# A helical minibinder for Mini-ribonuclease 3

Our target is Mini-ribonuclease 3 from Clostridia, or possibly one domain of it, with this sequence: MLFPPYEGDPAQLPALTLAYIGDGVYELFVRRRMLENEGIKAHNLHRQAIKRVNAQAQANLLKKLKDELNEEEEAIARRGRNAKSGQIPKNANVGEYRLATGLEALVGYLFLKGQWERIEELLARIEEKEED

We start from a 91-residue minibinder with this sequence: GGKDDLDDIAYTLSQLFQLQLLELAVLRKAISNAASQAQKLRDEGDDETAEPVEKLLDYLAKQWAKMLETFAEFEELLEEAERIIREEEKS

Predicted complex (target, then binder):
């Protein structure tokens, strides 16, 4: 992928720090998937990426993943959801924002652990319809 | 023919360049966000939590420097490819 795994222990980082990393990593992986699947000629690439990287989309993805996370992953996501942030936008749905932060913390954690194939597996669920 | 092959090469190089730009932008955003968090923790006096975040920043800064080197090398390759393509079009 981009570079070697972080040699420290990502679990020791604050959940919001993990989420900040995950914010960028999530967008990178989403855009790479779109480029690989739709090619450079997809004139809708930017517009489609925006639809998948916003807080609502992230919250929906985390809900889809509920039964697919192992205990370690679930613990990290929970830390992200429960992290206090003094900068939630006034117009934001608080529950949605917290879920999005949970997903971002998980993605940041997995990235620093070098589990990039796992990130791809989780992101594959974006394109699946919500059933059940 | 040869012109179609050159167009395919140019298209492929453009895709690789776009991916490199995307990776660079994501890493820059990650560094900026982590730096802001570390500064906030120091301002709040939480030095114990700030230290691991600052170690992460050191790691990210190293990867940034390596990525900038890779980007510069790719940019040179792209310019060389464009020059070769322009010479073929003159023929």
């Amino acid at each position: 992928m981009l570079f070697p795994p972080y040699e420290g222990d990502p679990a020791q980082l604050p959940a919001l720090t993990l989420a900040y990393i995950g914010d960028g990593v999530y967008e990178l992986f989403v855009r790479r998937r779109m480029l690989e699947n739709e090619g450079i000629k997809a004139h809708n690439l930017h517009r489609q990426a925006i639809k998948r990287v916003n807080a609502q989309a992230q919250a929906n993805l985390l809900k889809k993943l509920k039964d697919e996370l192992n205990e370690e992953e679930e613990a990290i996501a929970r830390r992200g959801r429960n992290a206090k942030s003094g900068q939630i936008p006034k117009n934001a749905n608080v529950g949605e924002y917290r879920l999005a932060t949970g997903l971002e913390a998980l993605v940041g954690y997995l990235f620093l652990k070098g589990q990039w194939e796992r990130i791809e597996e989780l992101l594959a669920r974006i394109e699946e319809k919500e059933e059940d | 023919g040869g012109k179609d092959d050159l167009d395919d090469i140019a298209y492929t190089l453009s895709q690789l360049f776009q991916l490199q730009l995307l990776e660079l932008a994501v890493l820059r955003k990650a560094i900026s966000n982590a730096a802001s968090q570390a500064q906030k923790l120091r301002d709040e006096g939480d030095d114990e939590t700030a230290e691991p975040v600052e170690k992460l920043l050191d790691y990210l800064a190293k990867q940034w420097a390596k990525m900038l080197e890779t980007f510069a090398e790719f940019e040179e390759l792209l310019e060389e490819a464009e020059r070769i393509i322009r010479e073929e079009e003159k023929s």

Let's walk across the site. The binder's first helix lies along the target's Y20, G24, L28, R31, R32 and L35, reaching the loop that holds I40. Its second helix meets the target's N-terminal stretch, including F3, P4, Y6, L13 and P14, along with I21 and L112.

Every structure and binding change I describe is a computational prediction, and none is an observation. At each step, a script edits the working design, meaning the best one so far, and we compare the result with it.

## Around the target's I21 and Q12

We begin with A30M. The binder's A30, on the first helix, only grazes the target's I21. Against the target, the A30M form is predicted to perform better than the starting design. The methionine rests against I21 and G24, although binder L19 loses target L35 and binder Y59 loses target P5. Glycine has no side chain, so G24 probably leaves room that a long, flexible, nonpolar residue can fill. We carry A30M forward.

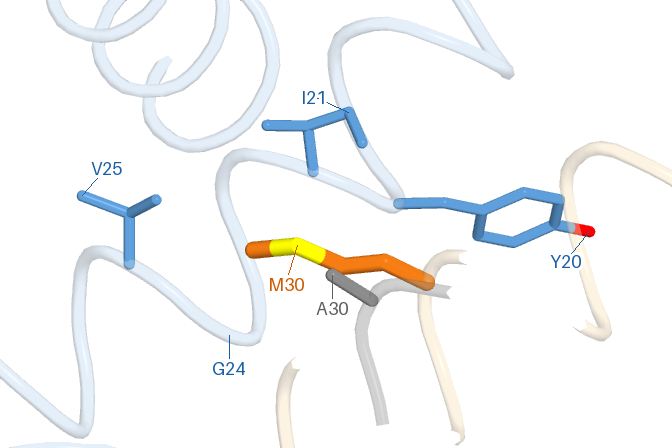
A30M, with the old side chain in gray, the new one in orange, and the target's Y20, I21, G24 and V25 in blue. Dashes in these pictures mark polar contacts in a single prediction; the text counts only contacts that most of the models share.

Next is P52L, on the second helix, where the proline leans on the target's Q12. The complex with the P52L variant is predicted to bind about as tightly as the working design. Leucine meets the same Q12, and a polar neighbor presumably offers little reward for extra hydrocarbon. We keep proline.

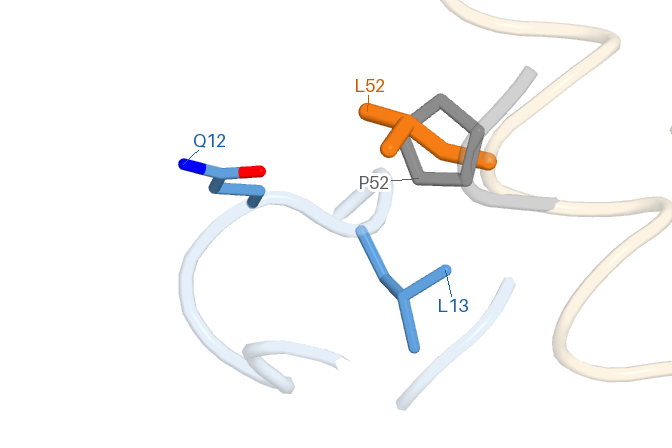
P52L beside the target's Q12 and L13.

Now take M30S and L41M together. Binder M30 sits against the target's I21 and G24, while binder L41 skims P14. My guess from the modelling is that this pair weakens binding. Serine hardly reaches I21, and M41 only brushes P14 and T17. Binder Y59 also trades target F3 for P5. Emptying the space that M30 filled is the likely cost, though this step cannot separate the edits. Neither is kept.

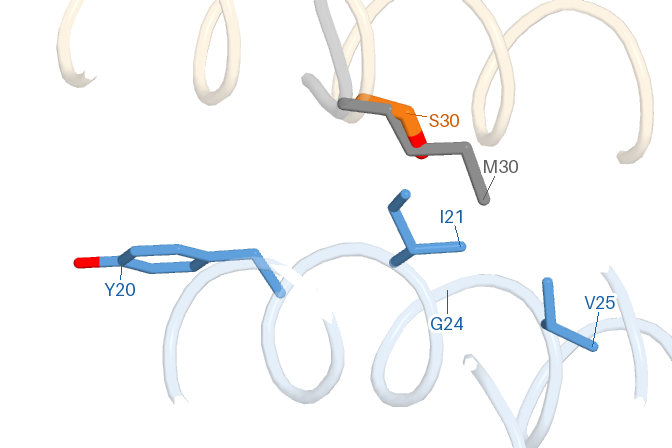
M30S with the target's Y20, I21, G24 and V25.

## The patch around the target's L13, P14 and T17

Our next edit is L56A. This binder leucine nestles among the target's Y6, L13, I21 and L112. Carrying L56A, the modelled complex appears far less stable than the working design. No reliable binding arrangement emerges, so I have no new contacts to describe. Alanine is probably too short to fill this hydrophobic pocket, and we keep leucine.

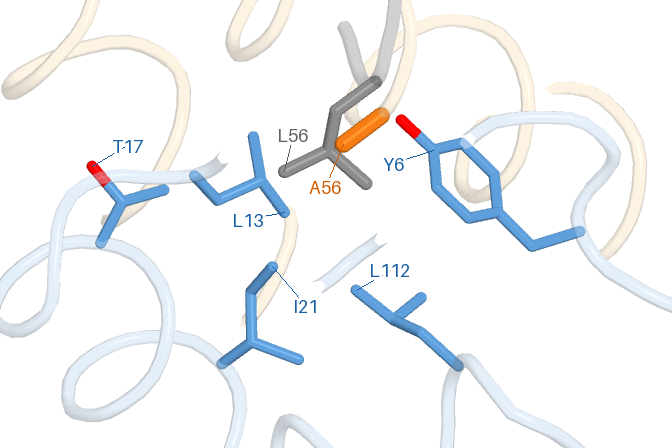
L56A among the target's Y6, L13, T17, I21 and L112.

About a turn away we try V53F, replacing a valine that lies against the target's P14. The predicted verdict on this variant is strongly destabilizing for binding. The binder cannot be placed with confidence. I suspect the space beside P14 suits a compact side chain and cannot take a phenyl ring. Valine stays.

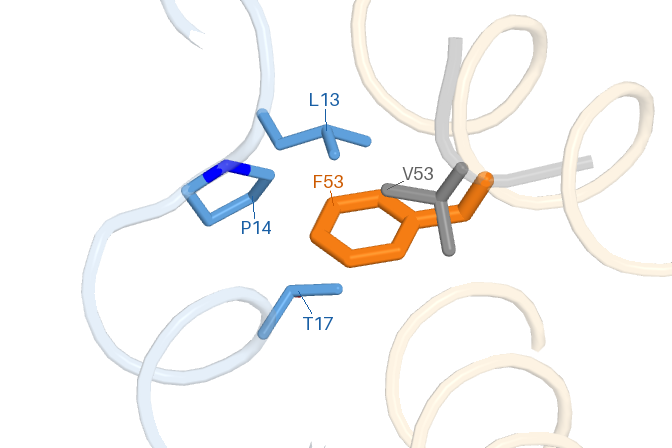
The V53F variant laid onto the earlier design's pose, with the target's L13, P14 and T17.

Now we combine Q15Y and L56F. In the working design, binder Q15 touches the target's L35, and binder L56 occupies the pocket of Y6, L13, I21 and L112. In comparison, the binder carrying both edits shows a large predicted loss of affinity, with no trustworthy pose. A rigid ring may crowd a pocket that fits leucine, but the tyrosine could contribute too. We set both aside.

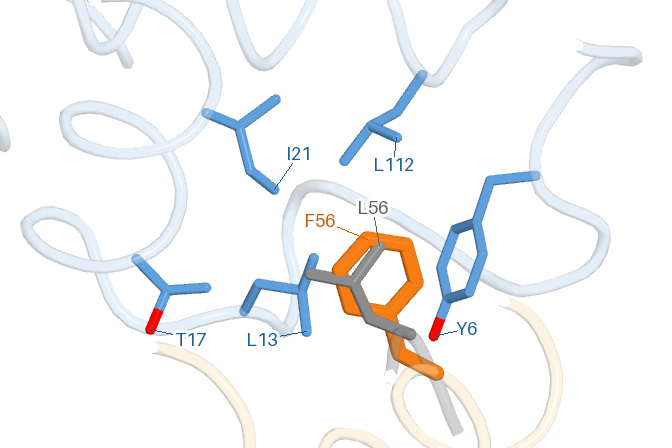
L56F with the target's Y6, L13, T17, I21 and L112.

We return to the proline resting on the target's Q12, this time with P52D. Against the target, this form is expected to perform on a par with the working design. Aspartate makes only glancing contact with Y6, Q12 and L13, and binder E23 loses its contact with target M1. Since proline, leucine and aspartate fare alike, position 52 probably lies on a tolerant rim. Proline remains.

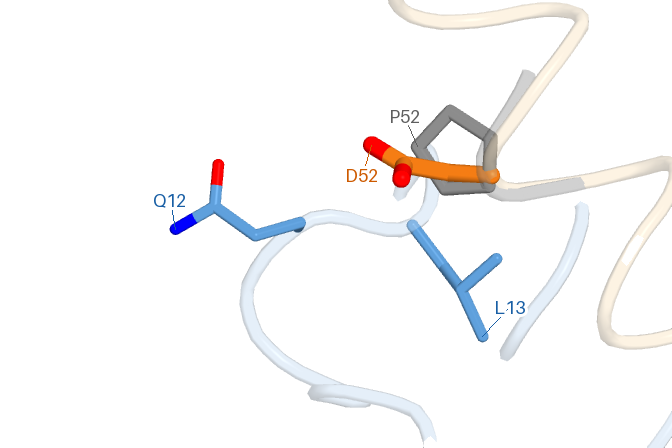
P52D near the target's Q12 and L13.

Next door, V53S replaces the valine that covers the target's P14. The complex with this variant is predicted to bind far less tightly than the working design, and its geometry is uncertain. Serine is small and polar, so it would cover the proline ring poorly. Taken with V53F, this suggests that the position needs both modest size and nonpolar character. We keep valine.

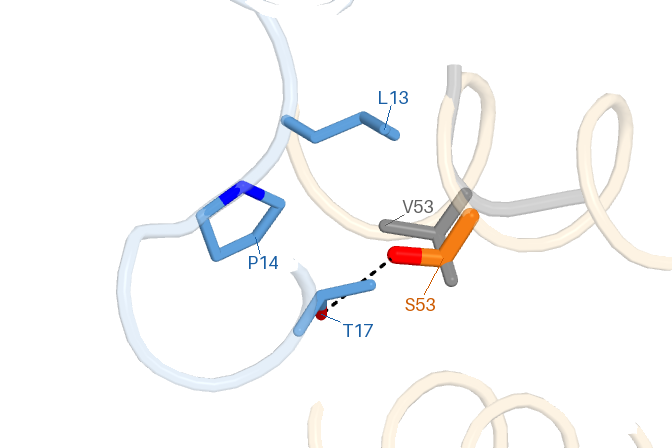
V53S with the target's L13, P14 and T17.

Over on the first helix, consider Q37G. Binder Q37 hydrogen-bonds to the target's T17 and lies against both T17 and Y20. My guess, going by the prediction, is that Q37G greatly weakens binding. No dependable pose is found. Glycine removes the whole side chain and also tends to loosen a helix, and either effect could matter. Glutamine stays.

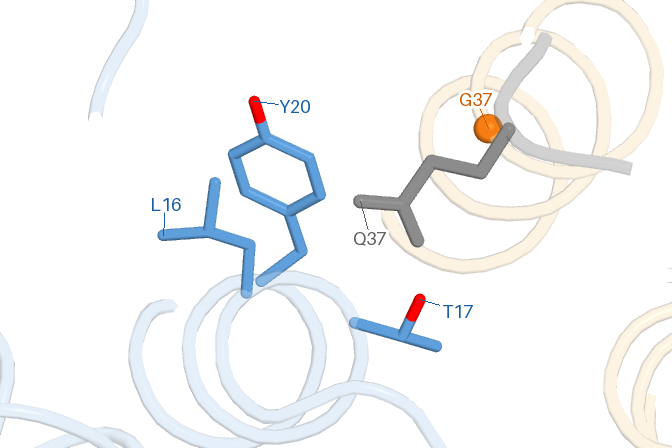
Q37G facing the target's L16, T17 and Y20.

## The target's I40 loop and P14

Here we pair Q15F with Q18Y. Binder Q15 touches the target's L35, while binder Q18 has no consistent partner on the target. Carrying both edits, the modelled complex appears more stable than the working design. F15 spreads over L35, E36 and I40, Y18 meets I40, and binder Y11 comes back into contact with I40 as well. The rings plausibly shelter this nonpolar patch better than glutamines do, though I cannot credit either edit alone.

Notice that binder Q37 loses its hydrogen bond and packing with target T17 here, so that bond alone may not explain the glycine result. We carry Q15F and Q18Y forward.

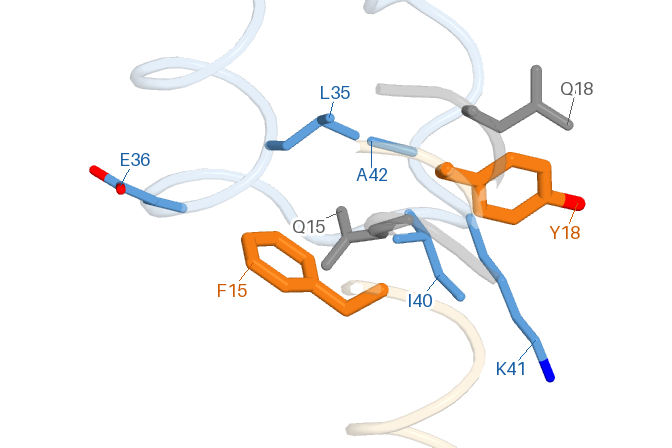
Q15F and Q18Y with the target's L35, E36, I40, K41 and A42.

Then comes T49N, where the binder's threonine sits against the target's P14. The computed verdict is roughly neutral for binding. Asparagine keeps the P14 contact, and binder V26 picks up target L28. Swapping one small polar residue for another apparently costs little on this side of the proline. We retain threonine.

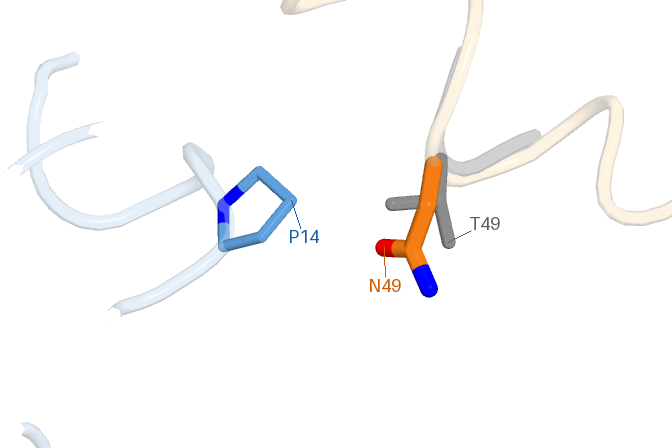
T49N beside the target's P14.

With Y18M we replace the tyrosine that rests on the target's I40. In comparison to the working design, this binder shows essentially no change in predicted affinity. Methionine also reaches I40, and binder Q37 regains T17, hydrogen-bonding to its side chain and backbone. Position 18 therefore seems not to need an aromatic ring. Tyrosine stays.

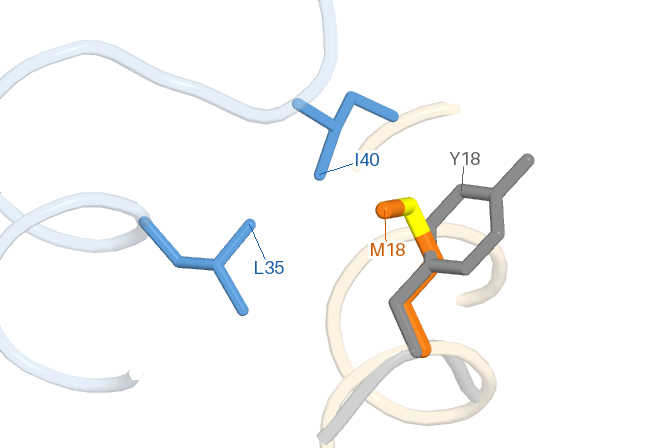
Y18M near the target's L35 and I40.

## From the target's central helix to its N-terminus, and the periphery

Now we make E23V and V26M together. Binder E23 touches the target's M1 and L28, and binder V26 touches G24. Against the target, this form is predicted to perform about as well as the working design. V23 adds F3 to its partners, and M26 reaches F3, G24, V25 and L28. Binder K55 gains target Y6, and binder Y59 gains P5 and L112, but binder Y59 and M67 both lose F3. The packing may be mostly redistributed, with new residues taking F3 from old ones. We keep neither edit.

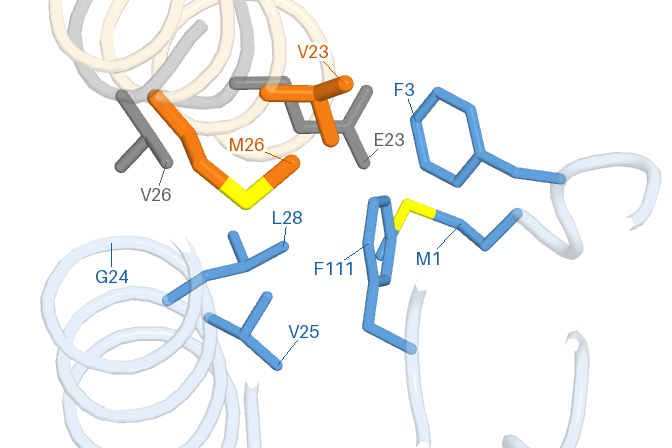
V26M and E23V with the target's M1, F3, G24, V25, L28 and F111.

Next is A34V, at a first-helix alanine that makes no lasting contact with the target. The complex with the A34V variant is predicted to bind more tightly than the working design. Valine just brushes the target's T17 and I21. It may fill a small gap between binder M30 and Q37, but such light contacts don't fully explain the gain. We carry A34V forward.

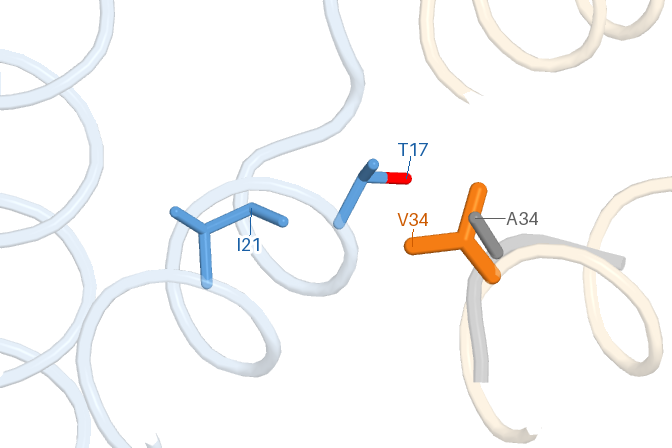
A34V with the target's T17 and I21.

Far along the second helix, I84Q changes an isoleucine with no regular target contact. My guess from the calculation is that I84Q leaves binding about where it was. Glutamine finds no partner on the target either, as we would expect away from the interface. We keep isoleucine.

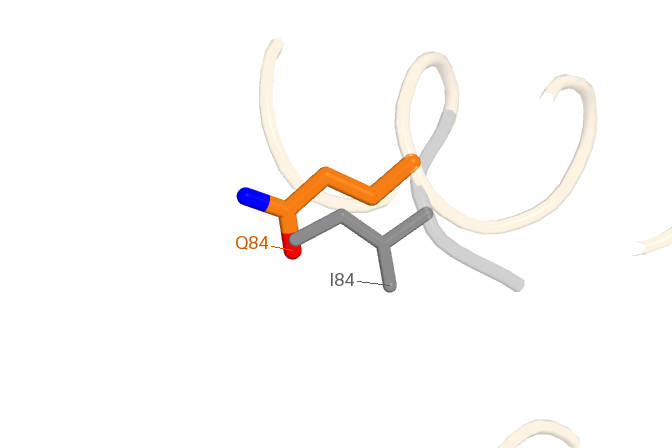
I84Q, with no target residue close enough to be drawn.

Now E23M on its own, replacing the glutamate that lies against the target's M1 and L28. Carrying E23M, the modelled complex appears about as stable as the working design. Methionine retains L28 but not M1, and binder Y59 loses target F3. As in the step with valine here, a more hydrophobic residue brings no evident benefit, perhaps because glutamate's carbon chain already supplies the useful contact. Glutamate stays.

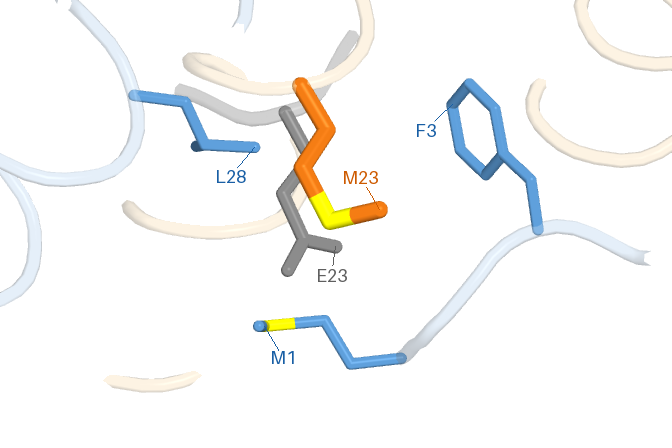
E23M with the target's M1, F3 and L28.

We next combine L19Q and Q63W. Binder L19 lies along the target's R32, and binder Q63 meets F3 and P4. The predicted verdict on the pair is about neutral for binding. Q19 only skims R32, L35 and E36, while W63 keeps F3 and P4 and adds F111. Binder Y59 gains target P5 and L112, but binder L27, Y59 and M67 all lose F3. Gains and losses may cancel, and we cannot tell what either edit does alone. Neither goes forward.

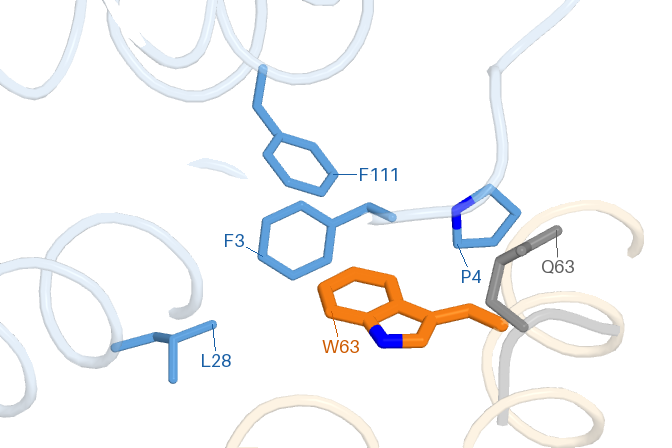
Q63W with the target's F3, P4, L28 and F111.

Consider L27E, where the binder's leucine rests on the target's F3. In comparison to the working design, the binder carrying L27E shows a predicted loss of affinity. The glutamate still touches F3, but the salt bridge between binder K29 and the target's own E27 disappears. A charged group is probably a poor neighbor for the phenyl ring, and the lost bridge may add to the cost. We keep leucine.

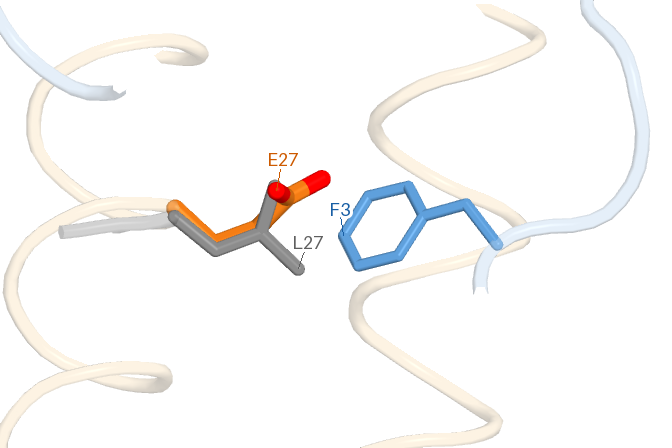
L27E beside the target's F3.

With K55E we reverse the charge of a second-helix lysine that has no persistent target contact. Against the target, this form is expected to perform on a par with the working design. Glutamate forms no lasting contact either, so the position probably faces mostly solvent. Lysine stays.

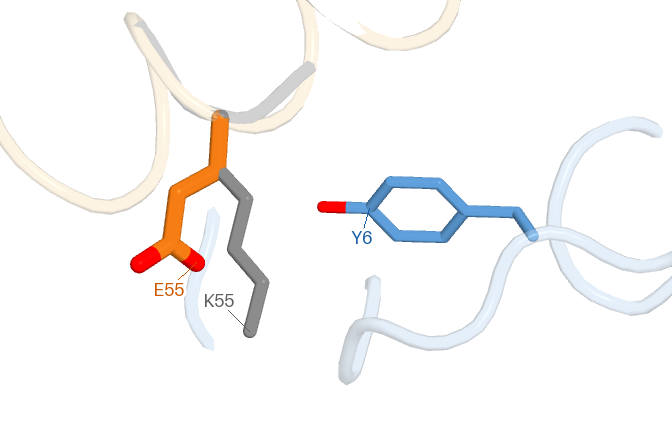
K55E near the target's Y6.

## The interface as a whole

The best design overall carries Q15F, Q18Y, A30M and A34V. It is predicted to bind far better than the starting design, and its interface is modelled with confidence.

Here is its sequence: GGKDDLDDIAYTLSFLFYLQLLELAVLRKMISNVASQAQKLRDEGDDETAEPVEKLLDYLAKQWAKMLETFAEFEELLEEAERIIREEEKS

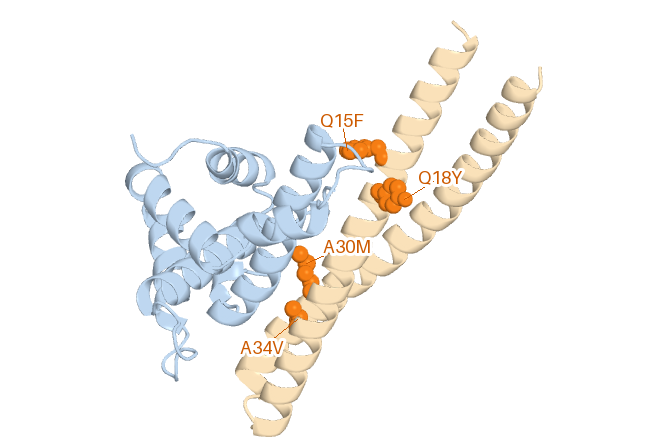
The whole final complex, with the target in pale blue, the binder in pale orange, and the side chains that differ from the start as orange spheres.

So what does this target want? The predictions favor nonpolar side chains sized to their spaces: leucine at binder position 56 for the pocket of target Y6, L13, I21 and L112, and valine at 53 against target P14. On the binder's first helix, they favor methionine at 30 over target I21, G24 and V25, valine at 34, and leucine at 27 against target F3. Near target L35 and I40, they favor phenylalanine at binder position 15 paired with tyrosine or methionine at 18.

Among polar residues, they favor keeping binder Q37 against target T17 and Y20. The final model also has binder K29 forming salt bridges with target D23 and E27, and binder Y59 hydrogen-bonding to the backbone of target P4, though neither residue is edited in these steps. Binder positions 23, 49, 52, 55 and 84 tolerate the changes tried, and extra contacts around target F3 bring no predicted gain when others are displaced.

In the binder, the predictions argue against alanine at 56, a bulky ring or a small polar residue at 53, glycine at 37, and a negative charge at 27. Serine at 30 and phenylalanine at 56 also look unfavorable, though each is seen only alongside another edit.